# Fitting a nanobody to a helical patch on a nucleotidyltransferase domain

A surface that mixes greasy and polar groups makes two demands on a binder. The nonpolar part needs close cover, while any polar group that loses its water needs a new partner. This site, on a bacterial protein containing a polymerase beta nucleotidyltransferase domain, posed that problem on a largely helical surface. All structures and changes in binding described here came from computation, and none from experiment.

Target sequence: MTMTLSSEKLSRMAAYQERLQREKVDALAIRKGQALEEVQVLVGKFLLADSGITKIILFGSLARDDVSSLDSDIDLAVACSNEHFLALVAIAQDSPFKVDLVELSTADNRIKDAIAREGMVLYEK

Starting nanobody: QVQLQESGGGLVQPGGSLRLSCIASGRTFSIFIMGWFRQVPGKERTFVSGIMWVNGNTYYVNSVKGRFTISRDRAKNTVYLQMNSLKPEDTAVYYCAALLLGELYQYWGQGTQVTVSS

Residues are numbered sequentially along each chain, without an antibody numbering scheme. The target's F85, L86, A87, V89 and A90 formed a nonpolar strip, with N82, E83 and H84 at one end and Q93 and D94 at the other. The nanobody covered it with F32 and I33 of CDR1, framework residues F37 and F47, M52 and Y59 of CDR2, and L99 and Q106 of CDR3. Each round mutated the template, meaning the best design so far, and was judged against it.

## CDR3 at the polar end of the strip

In round 1, Q106N was predicted to be helpful. The binder's glutamine had hydrogen-bonded to the backbone of target N82, F85 and L86 and rested against E83, H84 and L86. Asparagine, one methylene shorter, made a single hydrogen bond to the backbone of E83.

The nearby framework changed partners too. Binder R45 traded its backbone bond to target N82 for a salt bridge with E83, E44 bonded to N82, and F37 moved from F85 to E83, while binder L99 lost contact with target L86. The shorter amide may have let the framework settle against this polar end. Q106N entered the template.

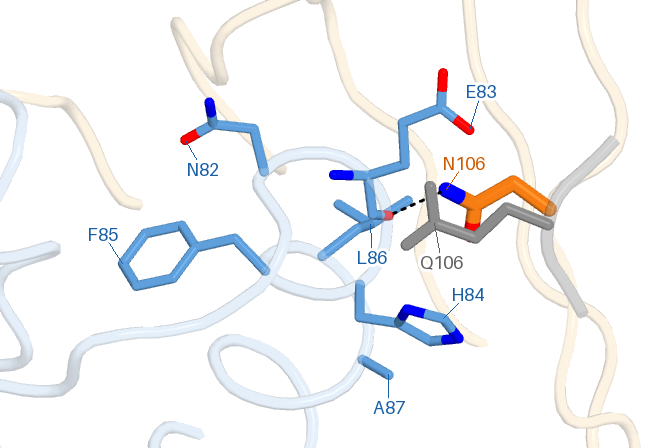
Q106N beside target residues N82 to A87, with the old side chain in gray, the new one in orange and the target's residues in blue. The close-ups each come from a single predicted structure, whose polar contacts are dashed; only those that persist from model to model count as bonds in the text.

Round 2 tried L104I, and predicted affinity was lower. The binder's leucine had only grazed target H84, and isoleucine only grazed A49. Such marginal contacts did not explain the loss, and the template kept leucine.

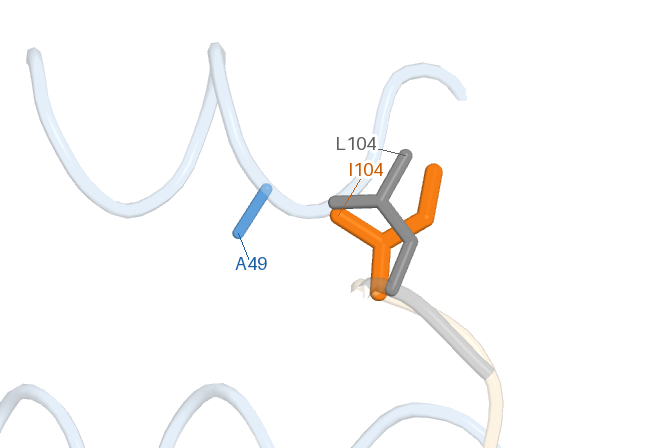
L104I with target A49.

L104T, in round 3, was predicted to be harmless. Threonine brushed target H84 as leucine had, and elsewhere binder N57 gained a hydrogen bond to the backbone of target Q93. Tolerance of a small polar residue suggested that position 104 buried little nonpolar surface in this design. With no clear gain, the mutation was not kept.

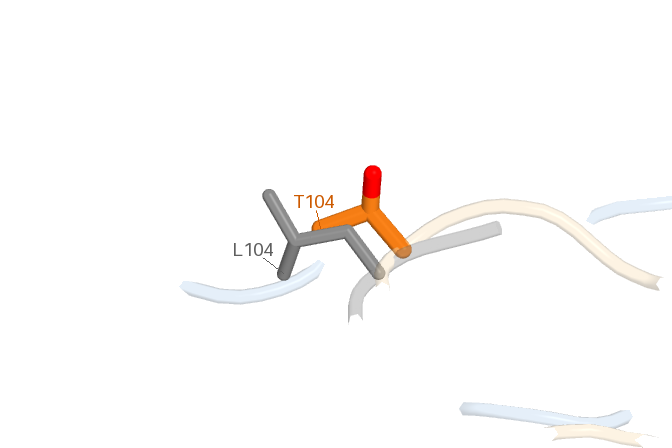
L104T, with no target residue near enough to be drawn.

## CDR2 and the cover over the nonpolar strip

With Y59A in round 4, the nanobody was predicted to bind worse. Tyrosine had packed against target V89 and L101 and hydrogen-bonded to D100 and the L101 backbone, whereas alanine held no steady contact. The pose shifted: binder N106 reached target L86, but the F37 contact with E83 and the E44 bond to N82 disappeared. In this background the tyrosine seemed to steady the binder's position, and it stayed.

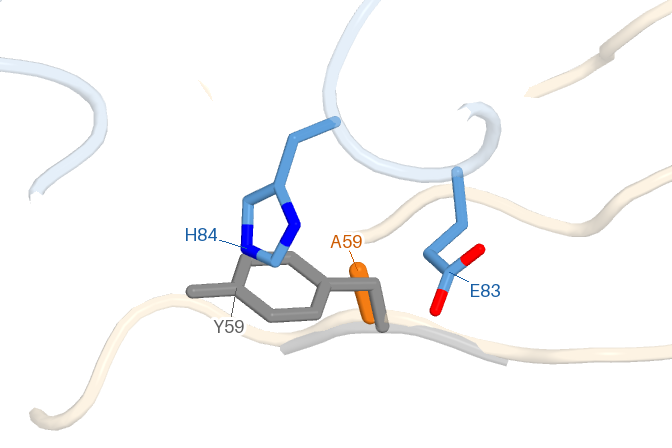
Y59A, with the earlier binder laid onto the new pose and target E83 and H84 drawn.

Round 5 introduced L99N, which was predicted to be very harmful. The binder's leucine had rested on target A87, and with asparagine no reliable binding pose emerged. Burying an amide beside a methyl group can be costly, but without a trustworthy structure the cause remained open. The template was unchanged.

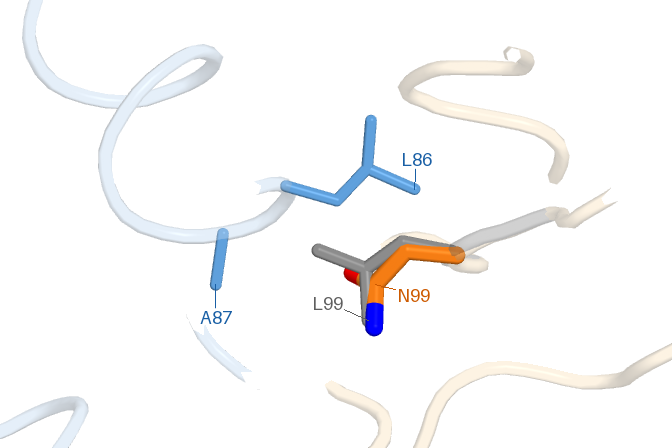
L99N laid onto the earlier design's pose, with target L86 and A87.

In round 6, G50E+A97G+L99H made predicted affinity much lower. Binder G50 and A97 had lain just within reach of target L86, and L99 against A87, but the variant could not be placed with confidence. A glutamate near a leucine, a more flexible backbone and a polar ring were all possible liabilities. Their effects could not be separated, and none was kept.

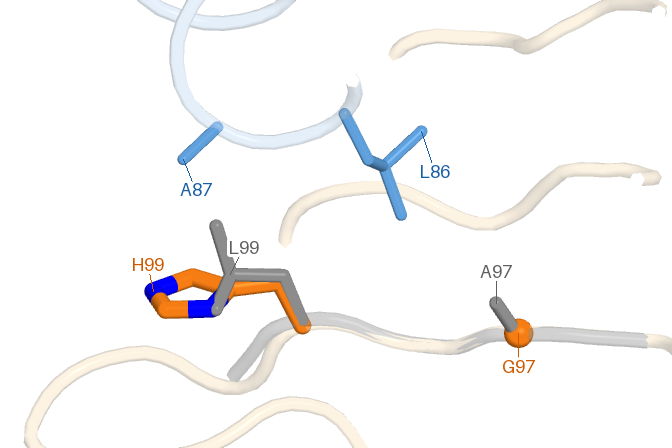
L99H and A97G laid onto the earlier design's pose, with target L86 and A87.

M52D followed in round 7 and was predicted to bind far worse. The binder's methionine had lain across target A90 and Q93, and the aspartate variant had no dependable pose. A short carboxylate would cover A90 poorly and bring negative charge near the target's D94, either of which could have contributed. Methionine remained.

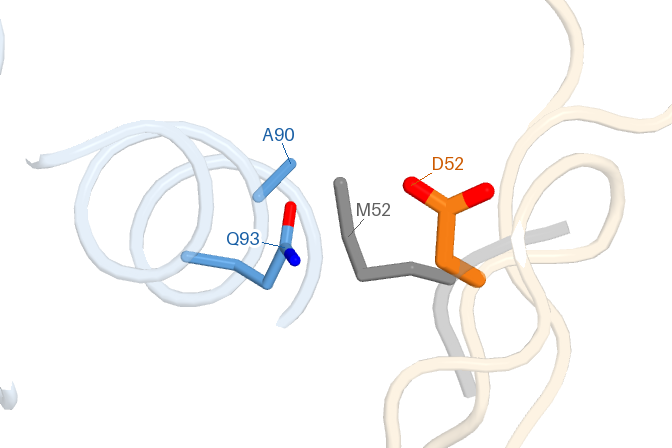
M52D with target A90 and Q93.

Round 8 combined Y59A+L104I+Y105D, and predicted affinity was higher. Binder position 59 gave up its contacts with target V89, D100 and L101, and the alanine lay against Q93. I104 lightly touched target A49 and H84, and D105 skimmed H84 as tyrosine had. Elsewhere, binder M52 reached target D94, N57 bonded to the Q93 backbone and N106 packed against L86, although F37 lost E83.

CDR2 thus appeared to engage the Q93 end of the strip more closely. Two of these mutations had been predicted to be harmful alone, but Y105D was never tried alone, so the gain could be credited only to the combination. All three entered the template.

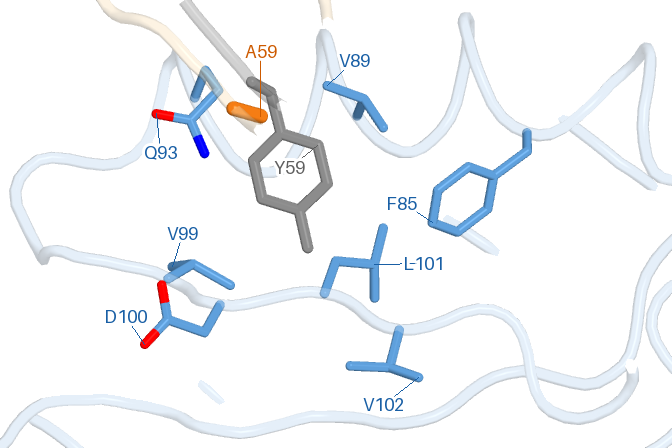
Y59A with target F85, V89, Q93, V99, D100, L101 and V102.

N57I, in round 9, was predicted to be strongly harmful. The binder's asparagine had hydrogen-bonded to the backbone of target Q93. Isoleucine could pack against that residue but had no polar group to offer it, and the contacts of binder M52 with D94 and A59 with Q93 vanished as well. The hydrogen bond probably helped hold CDR2 in place in this template, which kept N57.

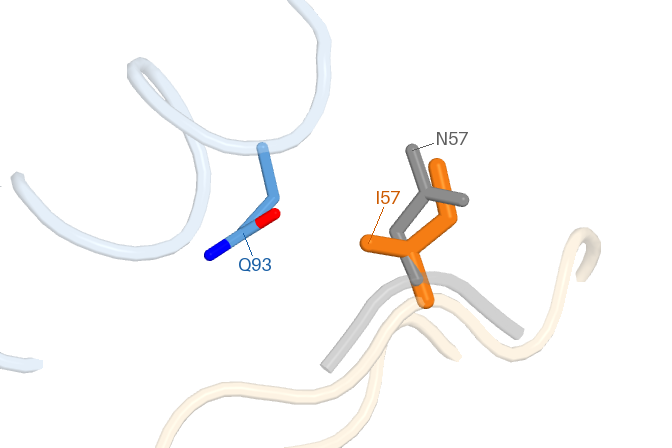
N57I with target Q93.

## The loops around the target's H84 and L86

Round 10 returned to L99N, and the variant was predicted to bind better. Where leucine had touched only target A87, asparagine packed against both L86 and A87. Binder F32 also gained contact with target D94, F37 with E83, and I104 with D50.

The same mutation had been predicted to be very harmful in round 5, before Y59A+L104I+Y105D. Its effect therefore depended on the rest of the binder, and the amide perhaps fitted only once the surrounding loops sat differently. L99N joined the template.

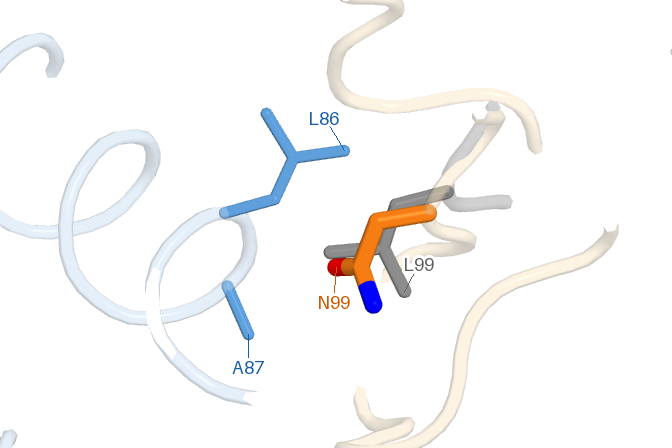
L99N with target L86 and A87.

For I33L+N57A+D105P in round 11, predicted affinity was far lower. In the template, binder I33 had covered target L86, V89 and A90, N57 had bonded to the Q93 backbone, and D105 had formed a hydrogen bond with H84. The variant gave no credible pose. It lacked both hydrogen-bonding side chains and reshaped a central nonpolar one. Losing N57 echoed round 9, but no single mutation could be blamed, and all were dropped.

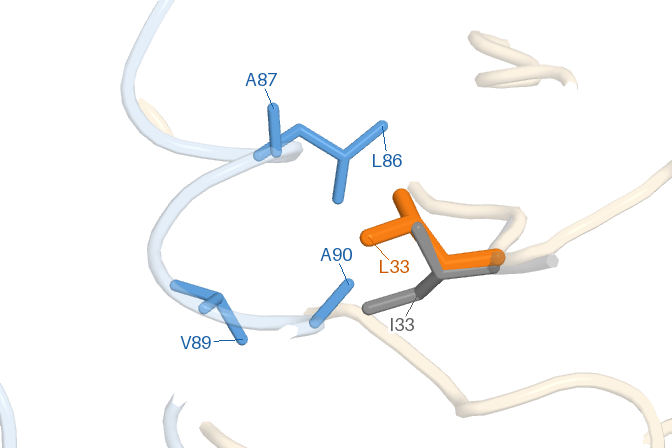
I33L laid onto the earlier design's pose, with target L86, A87, V89 and A90.

Round 12 tested I104L, which left predicted affinity about the same. Leucine packed against target D50 and H84 just as isoleucine had. The preference for leucine seen in round 2 was not apparent in this background, and the template kept I104.

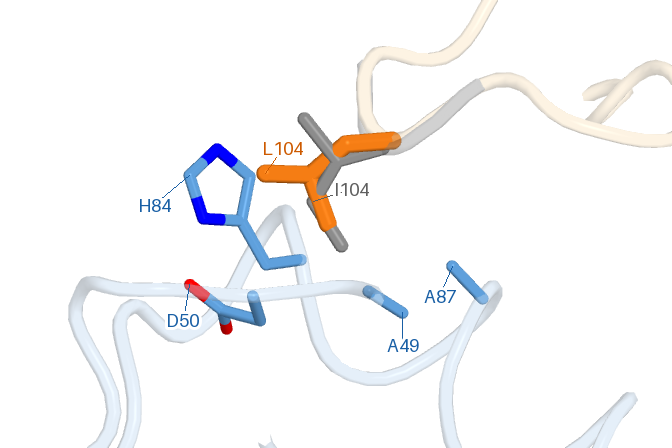
I104L with target A49, D50, H84 and A87.

In round 13, N106V was predicted to bind much worse. Valine preserved the packing against target L86 but could not make asparagine's hydrogen bond to the E83 backbone. Binder F37 and R45 also lost E83. A backbone bond from R45 to target N82 and a salt bridge from binder K65 to target D100 appeared, evidently without compensating. Both amides tried at position 106 had bonded to the target's backbone, so that ability likely mattered. N106 stayed.

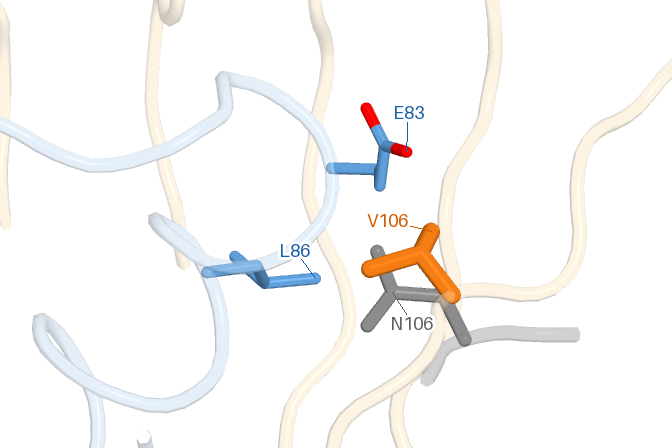
N106V with target E83 and L86.

M52F+I104S+D105Y, in round 14, was predicted to be severely harmful. Binder M52 had spanned target A90, Q93 and D94, I104 had packed against D50 and H84, and D105 had bonded to H84. No convincing pose was found for the variant. A rigid ring at 52, reduced packing at 104 or loss of the carboxylate at 105 might each have contributed, and the template stood.

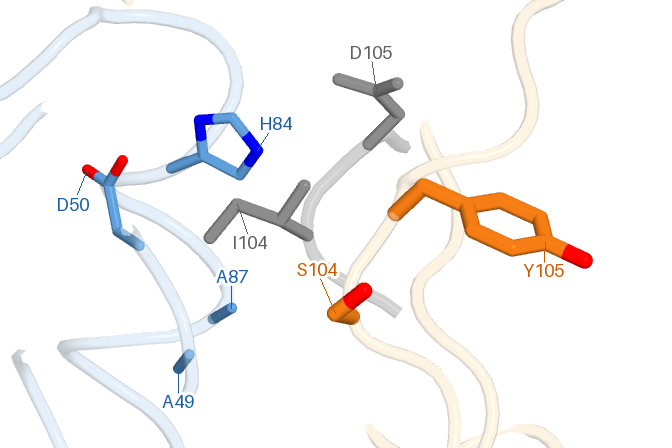
I104S and D105Y with target A49, D50, H84 and A87.

Round 15 tried I104V, which was predicted to be harmless. Valine kept the contacts with target D50 and H84 despite having one carbon fewer, suggesting that this position needed no exact fit. It offered no clear advantage and was not adopted.

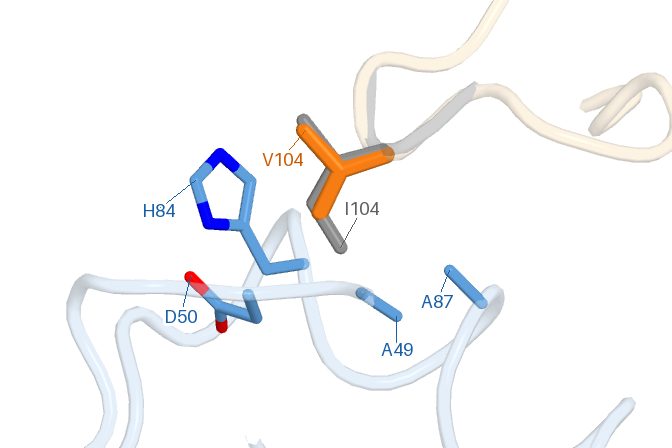
I104V with target A49, D50, H84 and A87.

## What the target wanted from a binder

The best design overall came from round 10 and carried Y59A+L99N+L104I+Y105D+Q106N. It was predicted to bind far better than the starting nanobody, with a confidently modelled interface.

Final nanobody: QVQLQESGGGLVQPGGSLRLSCIASGRTFSIFIMGWFRQVPGKERTFVSGIMWVNGNTAYVNSVKGRFTISRDRAKNTVYLQMNSLKPEDTAVYYCAANLLGEIDNYWGQGTQVTVSS

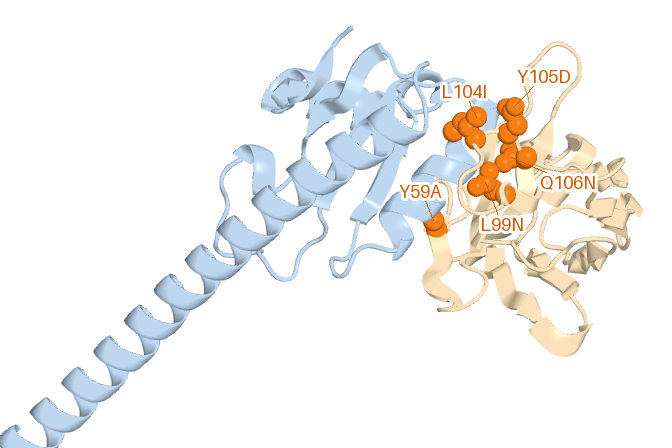
The whole final complex, with the target in pale blue, the binder in pale orange and side chains that differ from the start as orange spheres.

The predictions favored nonpolar cover over the target's F85, L86, V89 and A90, supplied by binder F32, I33, F37, F47 and M52, although only M52 was mutated on its own. They also favored a short amide bonded to the target's backbone at each end, binder N106 at E83 and N57 at Q93. Binder E44, R45 and D105 added polar partners for target N82, E83 and H84, respectively.

Binder position 104 accepted leucine, isoleucine or valine in the final background. A59 and N99 were favored only alongside other mutations, so they were best treated as parts of a set. The predictions argued against aspartate at binder position 52, and against replacing the amide at 57 or 106 with a branched hydrocarbon that could no longer bond to the target's backbone.